The target is an MGMT family protein from Chloroflexota.

Target sequence: MMQEEKPETIPFFKQAIEMVKCIPAGEVTTYGQISLLLSGTVRGARAVGYALAALSEEEGKVVPWWRVVNVRGRISNSNSHHGATRQRALLEDEGIEFGPDECIDLARYGWDGPEGHF

Starting binder sequence: SEEEKEKQLEALFLEFLGEVAEEGSEEMRKDVMKGAGELIEDMKGMNPKNLYSVLIPMVLVIVKKHGNTELLEKLKEKLKKSDNEIAQYVLAIQ

The two are predicted to dock like this:
């Protein structure tokens, strides 16, 4: 039996990065939603944040860390991989609009996840 | 074995804490302790096998944020010497 890495044997840290790679341009999700998709709970939201913050500049070019925001739809100060100004610019370049309180409308731009293929 | 790999990551994390205790500033130590406490608490409701694989990159993030390049390179050297595949993955995304 040829064994590929299974989701449950892959560390949460790596799973989070692979999940973020699936977010389409022009859509966003939250740290908690990534955690929920991976583990059934939002409790891993900080762990998702650290996984994205750990990316080098080079890896940050291929992992769309900027598409992950906090539960209010705001750019997180604690996950400023390249600074909040850069994250906003990347999101605006993809067509995402920020509201009056610097909040992205998650109902409009929210990613629905990868068809439940966890 | 999976148990041996988890013990390797635990040992590596403890080595990271030792280096931070000896080489890090008071502020860095406080940030690492706070981050570790938060992650340990957060992950009580999750698969415990993930704990150390998350704690290790957390320390790297905090050390990098504090600008301590010398300590950061020391920690990366510990990753390079490990034959643990998760440690190598963490190194590869640095």
């Amino acid at each position: 039996m040829m064994q590929e890495e299974k989701p449950e044997t892959i560390p949460f840290f790596k799973q989070a990065i692979e999940m973020v790679k699936c977010i389409p341009a022009g859509e966003v999700t939250t740290y908690g939603q990534i955690s929920l998709l991976l583990s059934g709970t939002v409790r891993g939201a900080r762990a998702v944040g650290y996984a994205l913050a750990a990316l080098s500049e080079e890896e940050g070019k291929v992992v769309p860390w900027w598409r992950v925001v906090n539960v209010r739809g705001r750019i997180s100060n604690s996950n400023s991989h390249h600074g909040a100004t850069r994250q906003r610019a990347l999101l605006e370049d993809e067509g995402i609009e920020f509201g009056p309180d610097e909040c992205i409308d998650l109902a409009r731009y929210g990613w629905d996840g990868p068809e439940g293929h966890f | 074995s999976e148990e041996e790999k988890e013990k390797q990551l635990e040992a590596l994390f403890l080595e990271f804490l030792g280096e931070v205790a000896e080489e890090g500033s008071e502020e860095m130590r406080k940030d690492v302790m706070k981050g570790a406490g938060e992650l340990i608490e957060d992950m009580k409701g999750m698969n415990p096998k993930n704990l150390y694989s998350v704690l290790i990159p957390m320390v790297l993030v905090i050390v990098k944020k504090h600008g301590n390049t010398e300590l950061l390179e020391k920690l990366k050297e510990k990753l390079k010497k490990s034959d643990n595949e998760i440690a190598q993955y963490v190194l590869a995304i640095q």

All structures and binding effects described here come from computation, not from experiment.

## Mutant 1: E41M

Glu41, in the binder's second helix, makes a backbone hydrogen bond to the target's Arg43. What does E41M do to the starting design?

Result: Predicted binding is unchanged. Met41 keeps no steady contact with the target, while the binder's Tyr89 and Ile93 pick up the target's Pro11 and Ile17, respectively. The glutamate appears to contribute little. The starting design remains the running best.

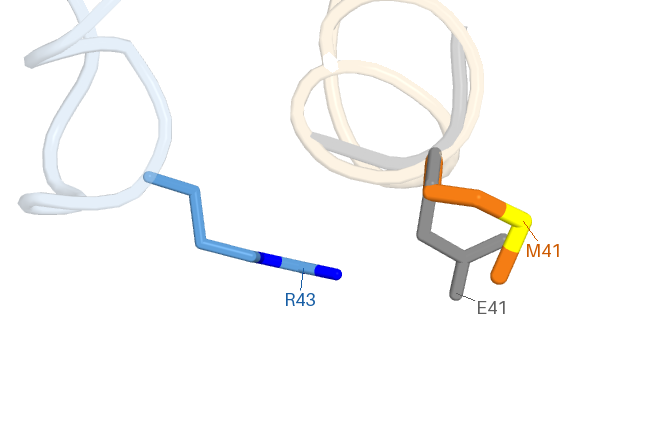
E41M beside the target's Arg43, with the old side chain in gray, the new one in orange and target residues in blue. Each close-up shows one of several predicted models, with close polar atoms joined by dashes; a bond that most other predictions lack is treated as absent in the text.

## Mutant 2: S53Q and M58F

In the binder's third helix, Ser53 only grazes the target's Pro11 and Phe13, and Met58 rests against the target's Tyr50. How do S53Q and M58F fare together?

Result: The modelled interface deteriorates, and the pair is dropped. Gln53 packs against Pro11 and hydrogen-bonds to the backbone of the target's Phe12, but the binder's Asn50 loses its own bond to that backbone. Phe58 still meets the target's Tyr50. The glutamine may merely trade one hydrogen bond for another, or the rigid ring may fit poorly; the two effects cannot be separated.

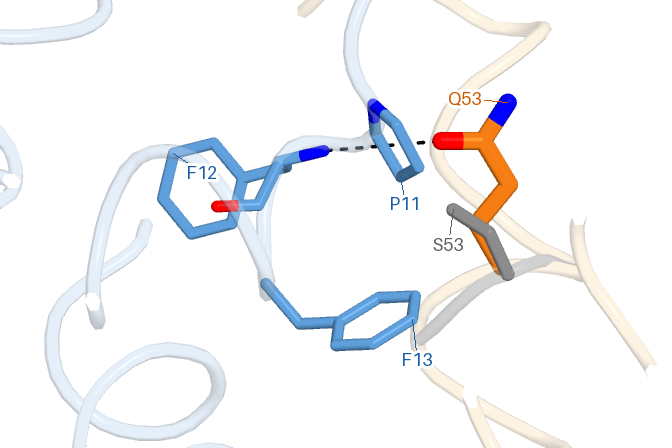
S53Q with the target's Pro11, Phe12 and Phe13.

## Mutant 3: M58L

The binder's Met58 lies against the ring of the target's Tyr50. What happens with M58L, which substitutes a hydrophobic side chain of similar size?

Result: Predicted binding is sharply reduced, so Met58 stays. Leu58 touches the same tyrosine, and the contacts alone do not explain the loss. Methionine's unbranched, flexible chain may settle against the ring in a way that leucine cannot.

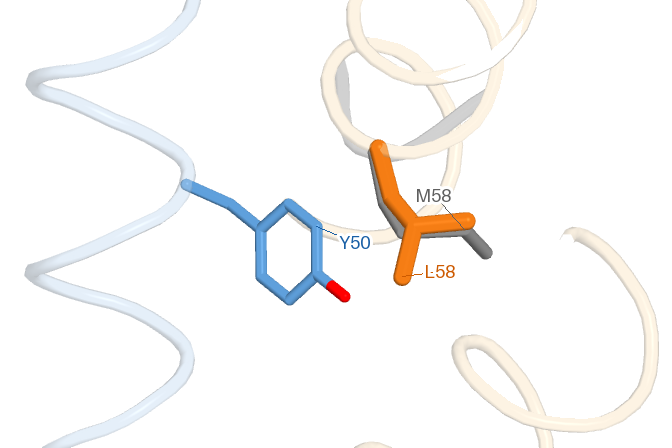
M58L next to the target's Tyr50.

## Mutant 4: V61I

Val61, in the binder's third helix, packs against the target's Tyr50, Ala53 and Ala54. V61I adds a single carbon. What is the effect?

Result: The replacement is predicted to be very damaging and is not kept. Ile61 has the same three partners, while the binder's Met46 loses touch with the target's Gly44. Valine may already fill the space against this target helix, so that extra bulk shifts the binder.

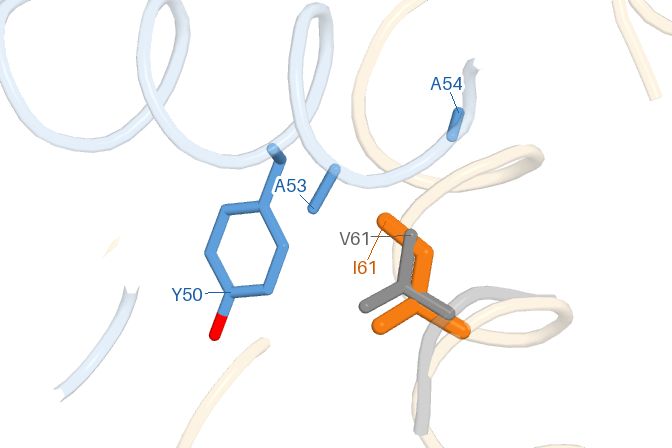
V61I among the target's Tyr50, Ala53 and Ala54.

## Mutant 5: E38R and K64Q

Glu38, in the binder's second helix, packs against the target's Arg46 and forms a salt bridge with it. Lys64, in the third helix, is just within reach of the target's Leu55. What follows from E38R with K64Q?

Result: The combination is predicted to be harmful, and the running best stands. Arg38 still lies against Arg46, now bringing like charges together, and Gln64 only brushes the target's His81. The binder's Gln94 also loses a backbone hydrogen bond to the target's Ser56. Repulsion is a plausible cause, but this mutant cannot assign the loss to either replacement.

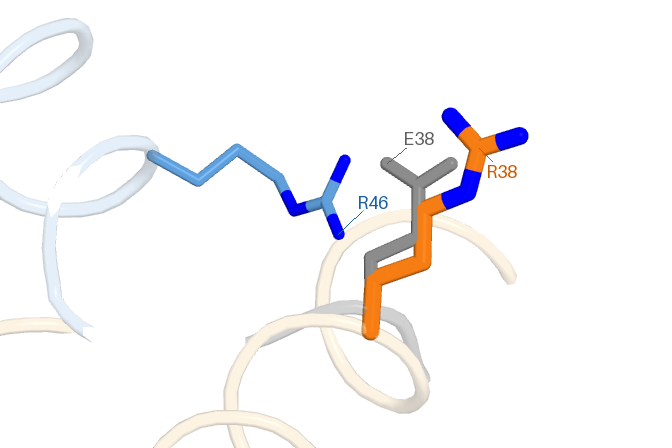
E38R beside the target's Arg46.

## Mutant 6: P57M

Pro57 sits in the binder's third helix and makes only marginal contact with the target's Ala54. How does the design respond to P57M?

Result: Predicted binding is improved. Met57 reaches the target's Phe13, Ala51 and Ala54, and the binder's Tyr89 and Ile93 gain contacts with the target's Pro11 and Ile17. The longer side chain probably fills a hydrophobic space that proline left open. Removing a proline, which cannot donate a backbone hydrogen bond, may also steady the helix. This mutant becomes the running best.

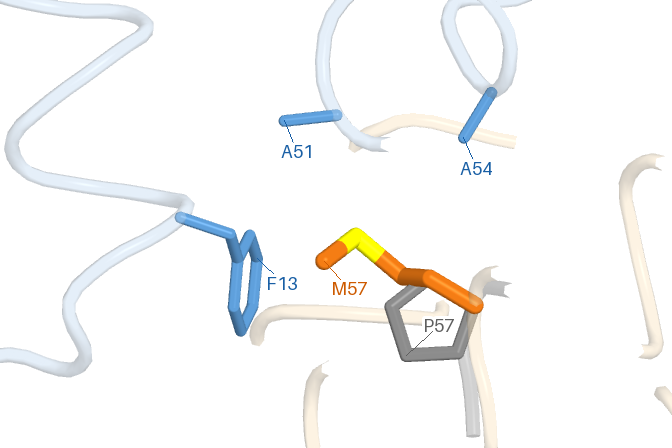
P57M with the target's Phe13, Ala51 and Ala54.

## Mutant 7: M58Y and Q94Y

The binder's Met58 contacts the target's Tyr50, and Gln94, at the binder's C-terminus, hydrogen-bonds to the backbone of the target's Ala54. What do M58Y and Q94Y do to the running best?

Result: The modelled interface deteriorates badly, and neither is retained. Tyr58 still touches the target's Tyr50, while Tyr94 packs against Ala54 in place of the hydrogen bond. The binder's Val61 loses the target's Tyr50, and its Met46 loses the target's Thr41. Crowding by either ring could be responsible.

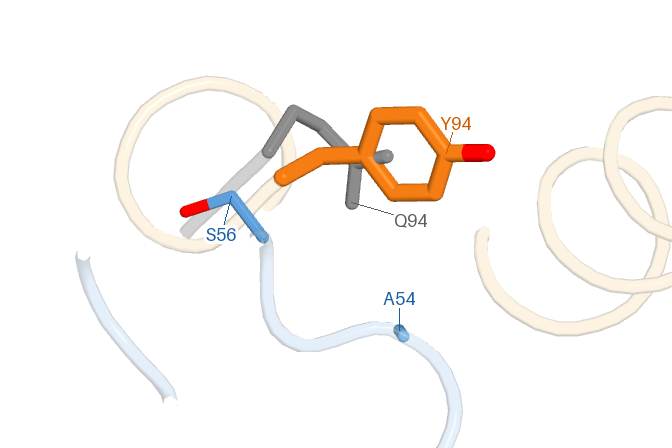
Q94Y near the target's Ala54 and Ser56.

## Mutant 8: M58Y

The binder's Met58 shares the target's Tyr50 with the binder's Val61. What does M58Y do when Gln94 is left in place?

Result: On its own, M58Y is predicted to be highly harmful, enough to account for the previous outcome. Tyr58 contacts the target's Tyr50, but Val61 again loses it, suggesting that the ring gets in its neighbor's way. Along with the leucine and phenylalanine mutants, this points to a need for methionine's slim, adaptable shape. Met58 is retained.

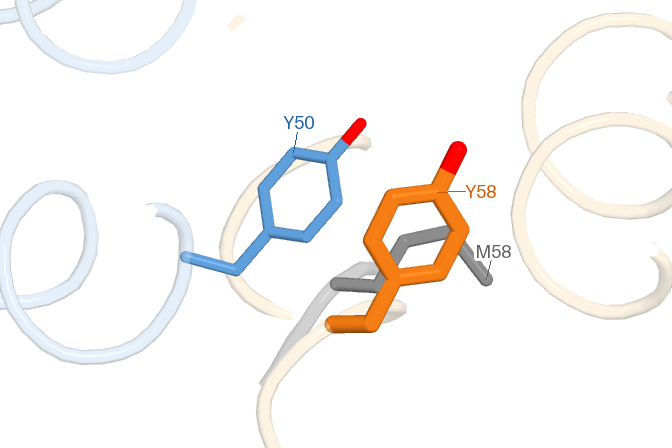
M58Y against the target's Tyr50.

## Mutant 9: D42N

Asp42, in the binder's second helix, has a backbone hydrogen bond to the target's Arg43 and a salt bridge with the target's Arg46. D42N keeps the shape and removes the charge. How does it fare?

Result: Predicted binding is greatly reduced, so the aspartate stays. Asn42 preserves the hydrogen bond but cannot form the salt bridge. The binder's Glu38 now pairs with Arg46, without making up the loss. A negative charge at position 42 itself, close to both target arginines, appears to matter.

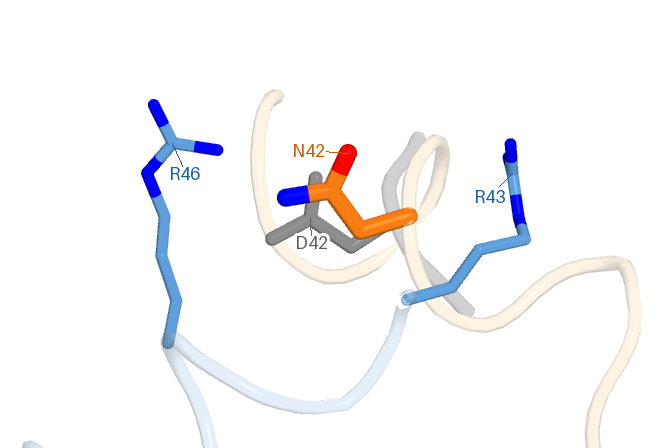
D42N with the target's Arg43 and Arg46.

## Mutant 10: G45V and V61K

Gly45, in the loop after the binder's second helix, lightly touches the target's Thr41 and Arg43. The binder's Val61 sits against the target's Tyr50, Ala53 and Ala54. What comes of G45V with V61K?

Result: The pair is predicted to be severely damaging and is discarded. The binder cannot be placed on the target with confidence, so no new contacts can be described. Lysine would bring length and charge to a snug nonpolar site, and valine could strain a loop that relies on glycine's flexibility. Either might be enough.

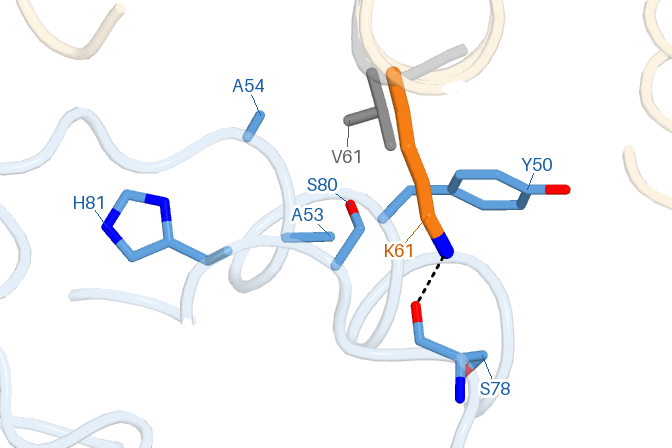
V61K with the target's Tyr50, Ala53, Ala54, Ser78, Ser80 and His81.

## Mutant 11: I86L

Ile86, in the binder's fifth helix, packs against the target's Pro11. What is the effect of I86L, which moves the side chain's branch point?

Result: Predicted binding is reduced, and Ile86 is kept. Leu86 still meets Pro11, although the binder's Met46 loses the target's Thr41. The contacts offer no clear explanation; isoleucine's shape may simply fit better.

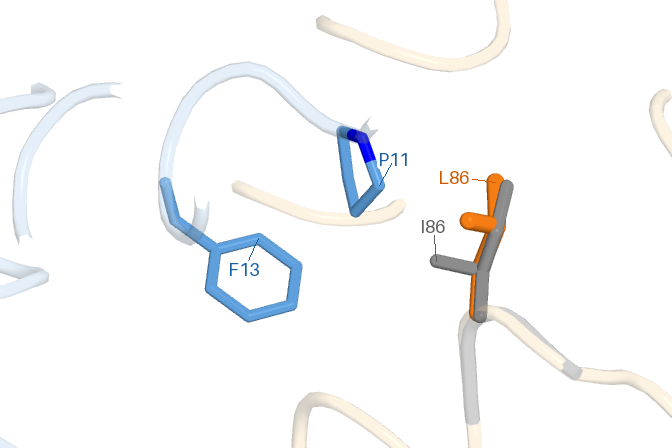
I86L near the target's Pro11 and Phe13.

## Mutant 12: E41Y

In the running best, the binder's Glu41 has only a glancing contact with the target's Arg43. What does the aromatic replacement E41Y do?

Result: It is predicted to be harmless, but brings no gain and is not adopted. Tyr41 hardly reaches Arg43 either. The binder's Met43 gains the target's Ala47, while its Met46 loses the target's Phe12, Thr41 and Arg43. As with E41M, the side chain at position 41 seems to count for little.

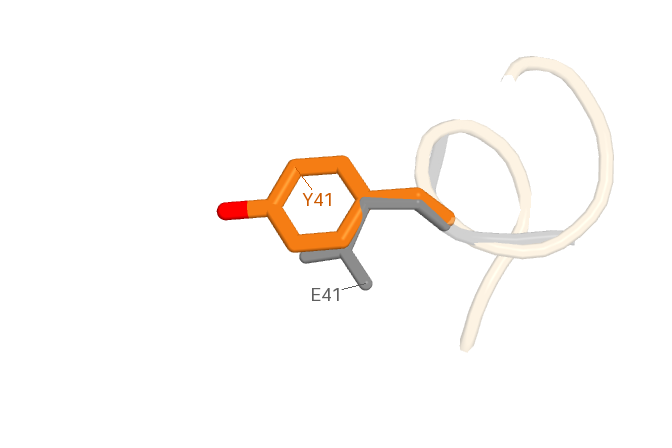
E41Y, with no target residue close enough to be drawn.

## Mutant 13: M57L and I93M

The binder's Met57 contacts the target's Phe13, Ala51 and Ala54. Ile93, in the fifth helix, packs against the target's Phe13 and Ile17 and shares a backbone-to-backbone hydrogen bond with the target's Ser56. How do M57L and I93M perform together?

Result: Predicted binding is essentially unchanged, and the running best stays as it is. Leu57 keeps Phe13 and Ala51 but not Ala54. Met93 retains the isoleucine's contacts and adds Ala51 and Ala54, and the binder's Ile86 gains Phe13. The two positions face the same hydrophobic patch, so the longer residue at 93 may compensate for the shorter one at 57.

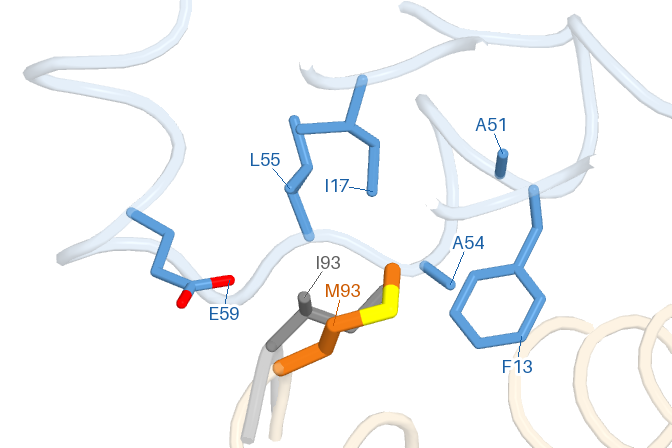
I93M with the target's Phe13, Ile17, Ala51, Ala54, Leu55 and Glu59.

## Mutant 14: M46Q and A92Q

Met46, in a binder loop, lies against the target's Phe12, Thr41, Arg43 and Gly44. Ala92, in the fifth helix, scarcely touches the target's Glu59. What happens with M46Q and A92Q?

Result: The pair is predicted to be tolerated, without displacing the running best. Gln46 keeps only a faint contact with Thr41, and Gln92 remains at the fringe of Glu59. Unless the replacements offset each other, Met46's packing is worth less than its many partners would suggest.

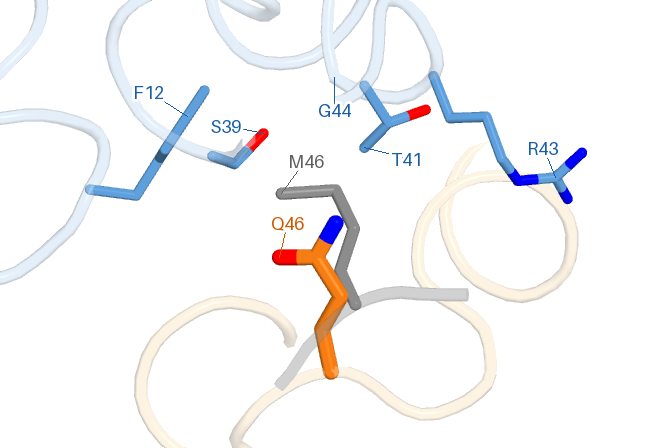
M46Q with the target's Phe12, Ser39, Thr41, Arg43 and Gly44.

## Mutant 15: N50Y and Q94S

Asn50, in the loop before the binder's third helix, packs against the target's Phe12 and hydrogen-bonds to its backbone. The binder's Gln94 bonds to the backbone of the target's Ala54. What do N50Y and Q94S do?

Result: The modelled interface improves, and both replacements enter the running best. The binder's new Tyr50 packs against the target's Thr9 and Pro11, while Ser94 only skims the target's Ala54 and Ser56. The binder's Met43 gains the target's Phe12 and Ala47, and its Lys49 gains Thr9. Aromatic rings often stack well on proline, and the added packing may outweigh the lost hydrogen bonds, though neither replacement was tried alone.

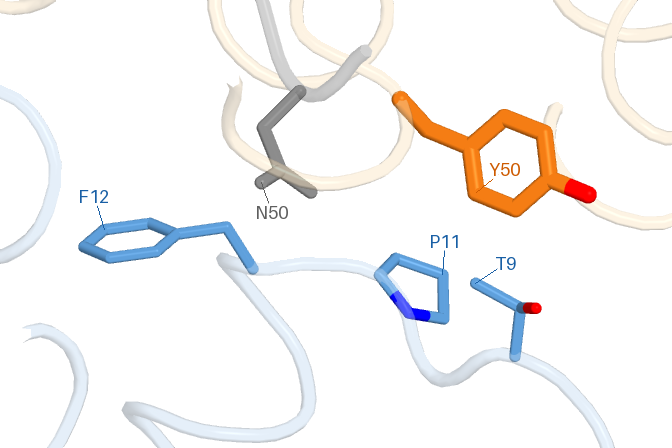
N50Y with the target's Thr9, Pro11 and Phe12.

## Mutant 16: E38R

In the running best, the binder's Glu38 packs against the target's Arg46 without forming a salt bridge. What does E38R do by itself?

Result: Predicted binding is about the same, and the replacement is not carried forward. Arg38 lies against Arg46 despite their like charges. The binder's Lys49 and Tyr50 lose the target's Thr9, Lys49 meets the target's Glu8 instead, and the binder's Glu85 is no longer near that like-charged residue. Charge seems to matter less at 38 than at 42. The loss in mutant 5 may therefore reflect K64Q, or the salt bridge that Glu38 made in that earlier design.

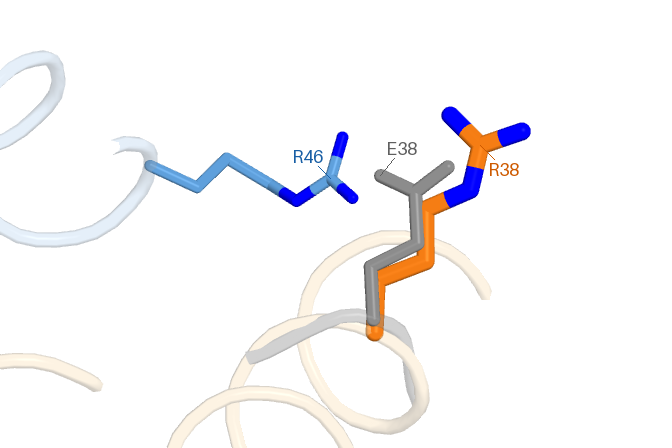
E38R next to the target's Arg46.

## Mutant 17: Y50M and I93V

The binder's Tyr50 covers the target's Thr9 and Pro11. Its Ile93 packs against the target's Phe13 and Leu55 and makes a backbone hydrogen bond with the target's Ser56. What is the effect of Y50M with I93V?

Result: The pair is predicted to be harmful and is set aside. Met50 holds only Pro11. Val93 keeps the Ser56 bond but touches the target's Ile17 instead of Phe13 and Leu55. The binder's Met43 loses the target's Phe12 and Ala47, and its Met46 loses Thr41. Both side chains are smaller, so thinner packing at either site could be the cause.

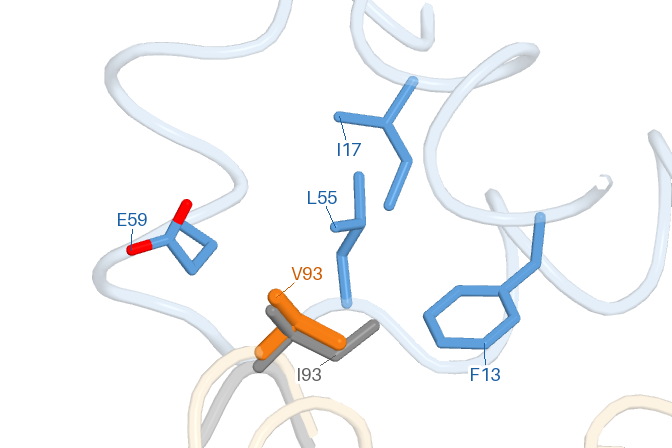
I93V with the target's Phe13, Ile17, Leu55 and Glu59.

## What this target wants from a binder

The best design overall is mutant 15, which carries P57M, N50Y and Q94S. Its predicted binding is greatly improved over the start, and its interface is modelled with confidence.

Final binder sequence: SEEEKEKQLEALFLEFLGEVAEEGSEEMRKDVMKGAGELIEDMKGMNPKYLYSVLIMMVLVIVKKHGNTELLEKLKEKLKKSDNEIAQYVLAIS

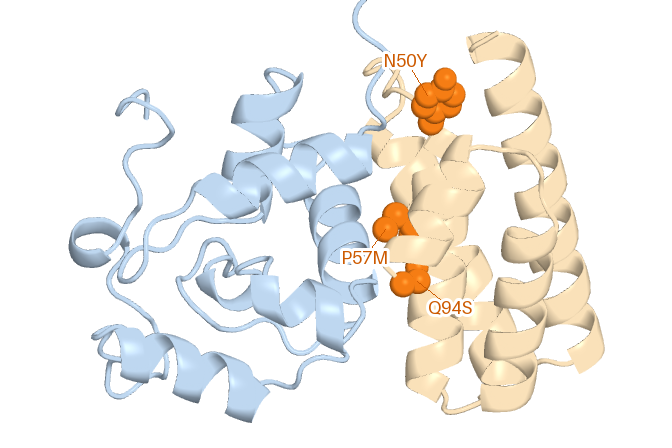
The final complex, with the target in pale blue, the binder in pale orange and the side chains that differ from the start as orange spheres.

The predictions favor close hydrophobic packing against the target helix that bears Ala47, Tyr50, Ala51, Ala53 and Ala54. The binder supplies this through Leu39, Val54, Met57, Met58 and Val61. Position 57 prefers a long nonpolar side chain to proline, position 58 favors methionine, and position 61 favors compact valine.

Around the target's Pro11 and Phe13, the favored binder has Ile86, Tyr89, Val90 and a sizeable hydrophobic residue at 93, whose backbone bonds to the target's Ser56. A tyrosine at binder position 50 extends this surface to the target's Thr9, although its predicted benefit was seen only together with Q94S. The key charge is the binder's Asp42, paired with the target's Arg46. Binder positions 38 and 41 appear more forgiving, as do 46 and 92 when changed together.

The predictions argue against neutralizing Asp42, putting branched or aromatic residues at 58, enlarging Val61, swapping Ile86 for leucine, or shrinking 50 and 93 together. At the closely packed positions, even a conservative replacement that keeps the same target partners can reduce predicted binding.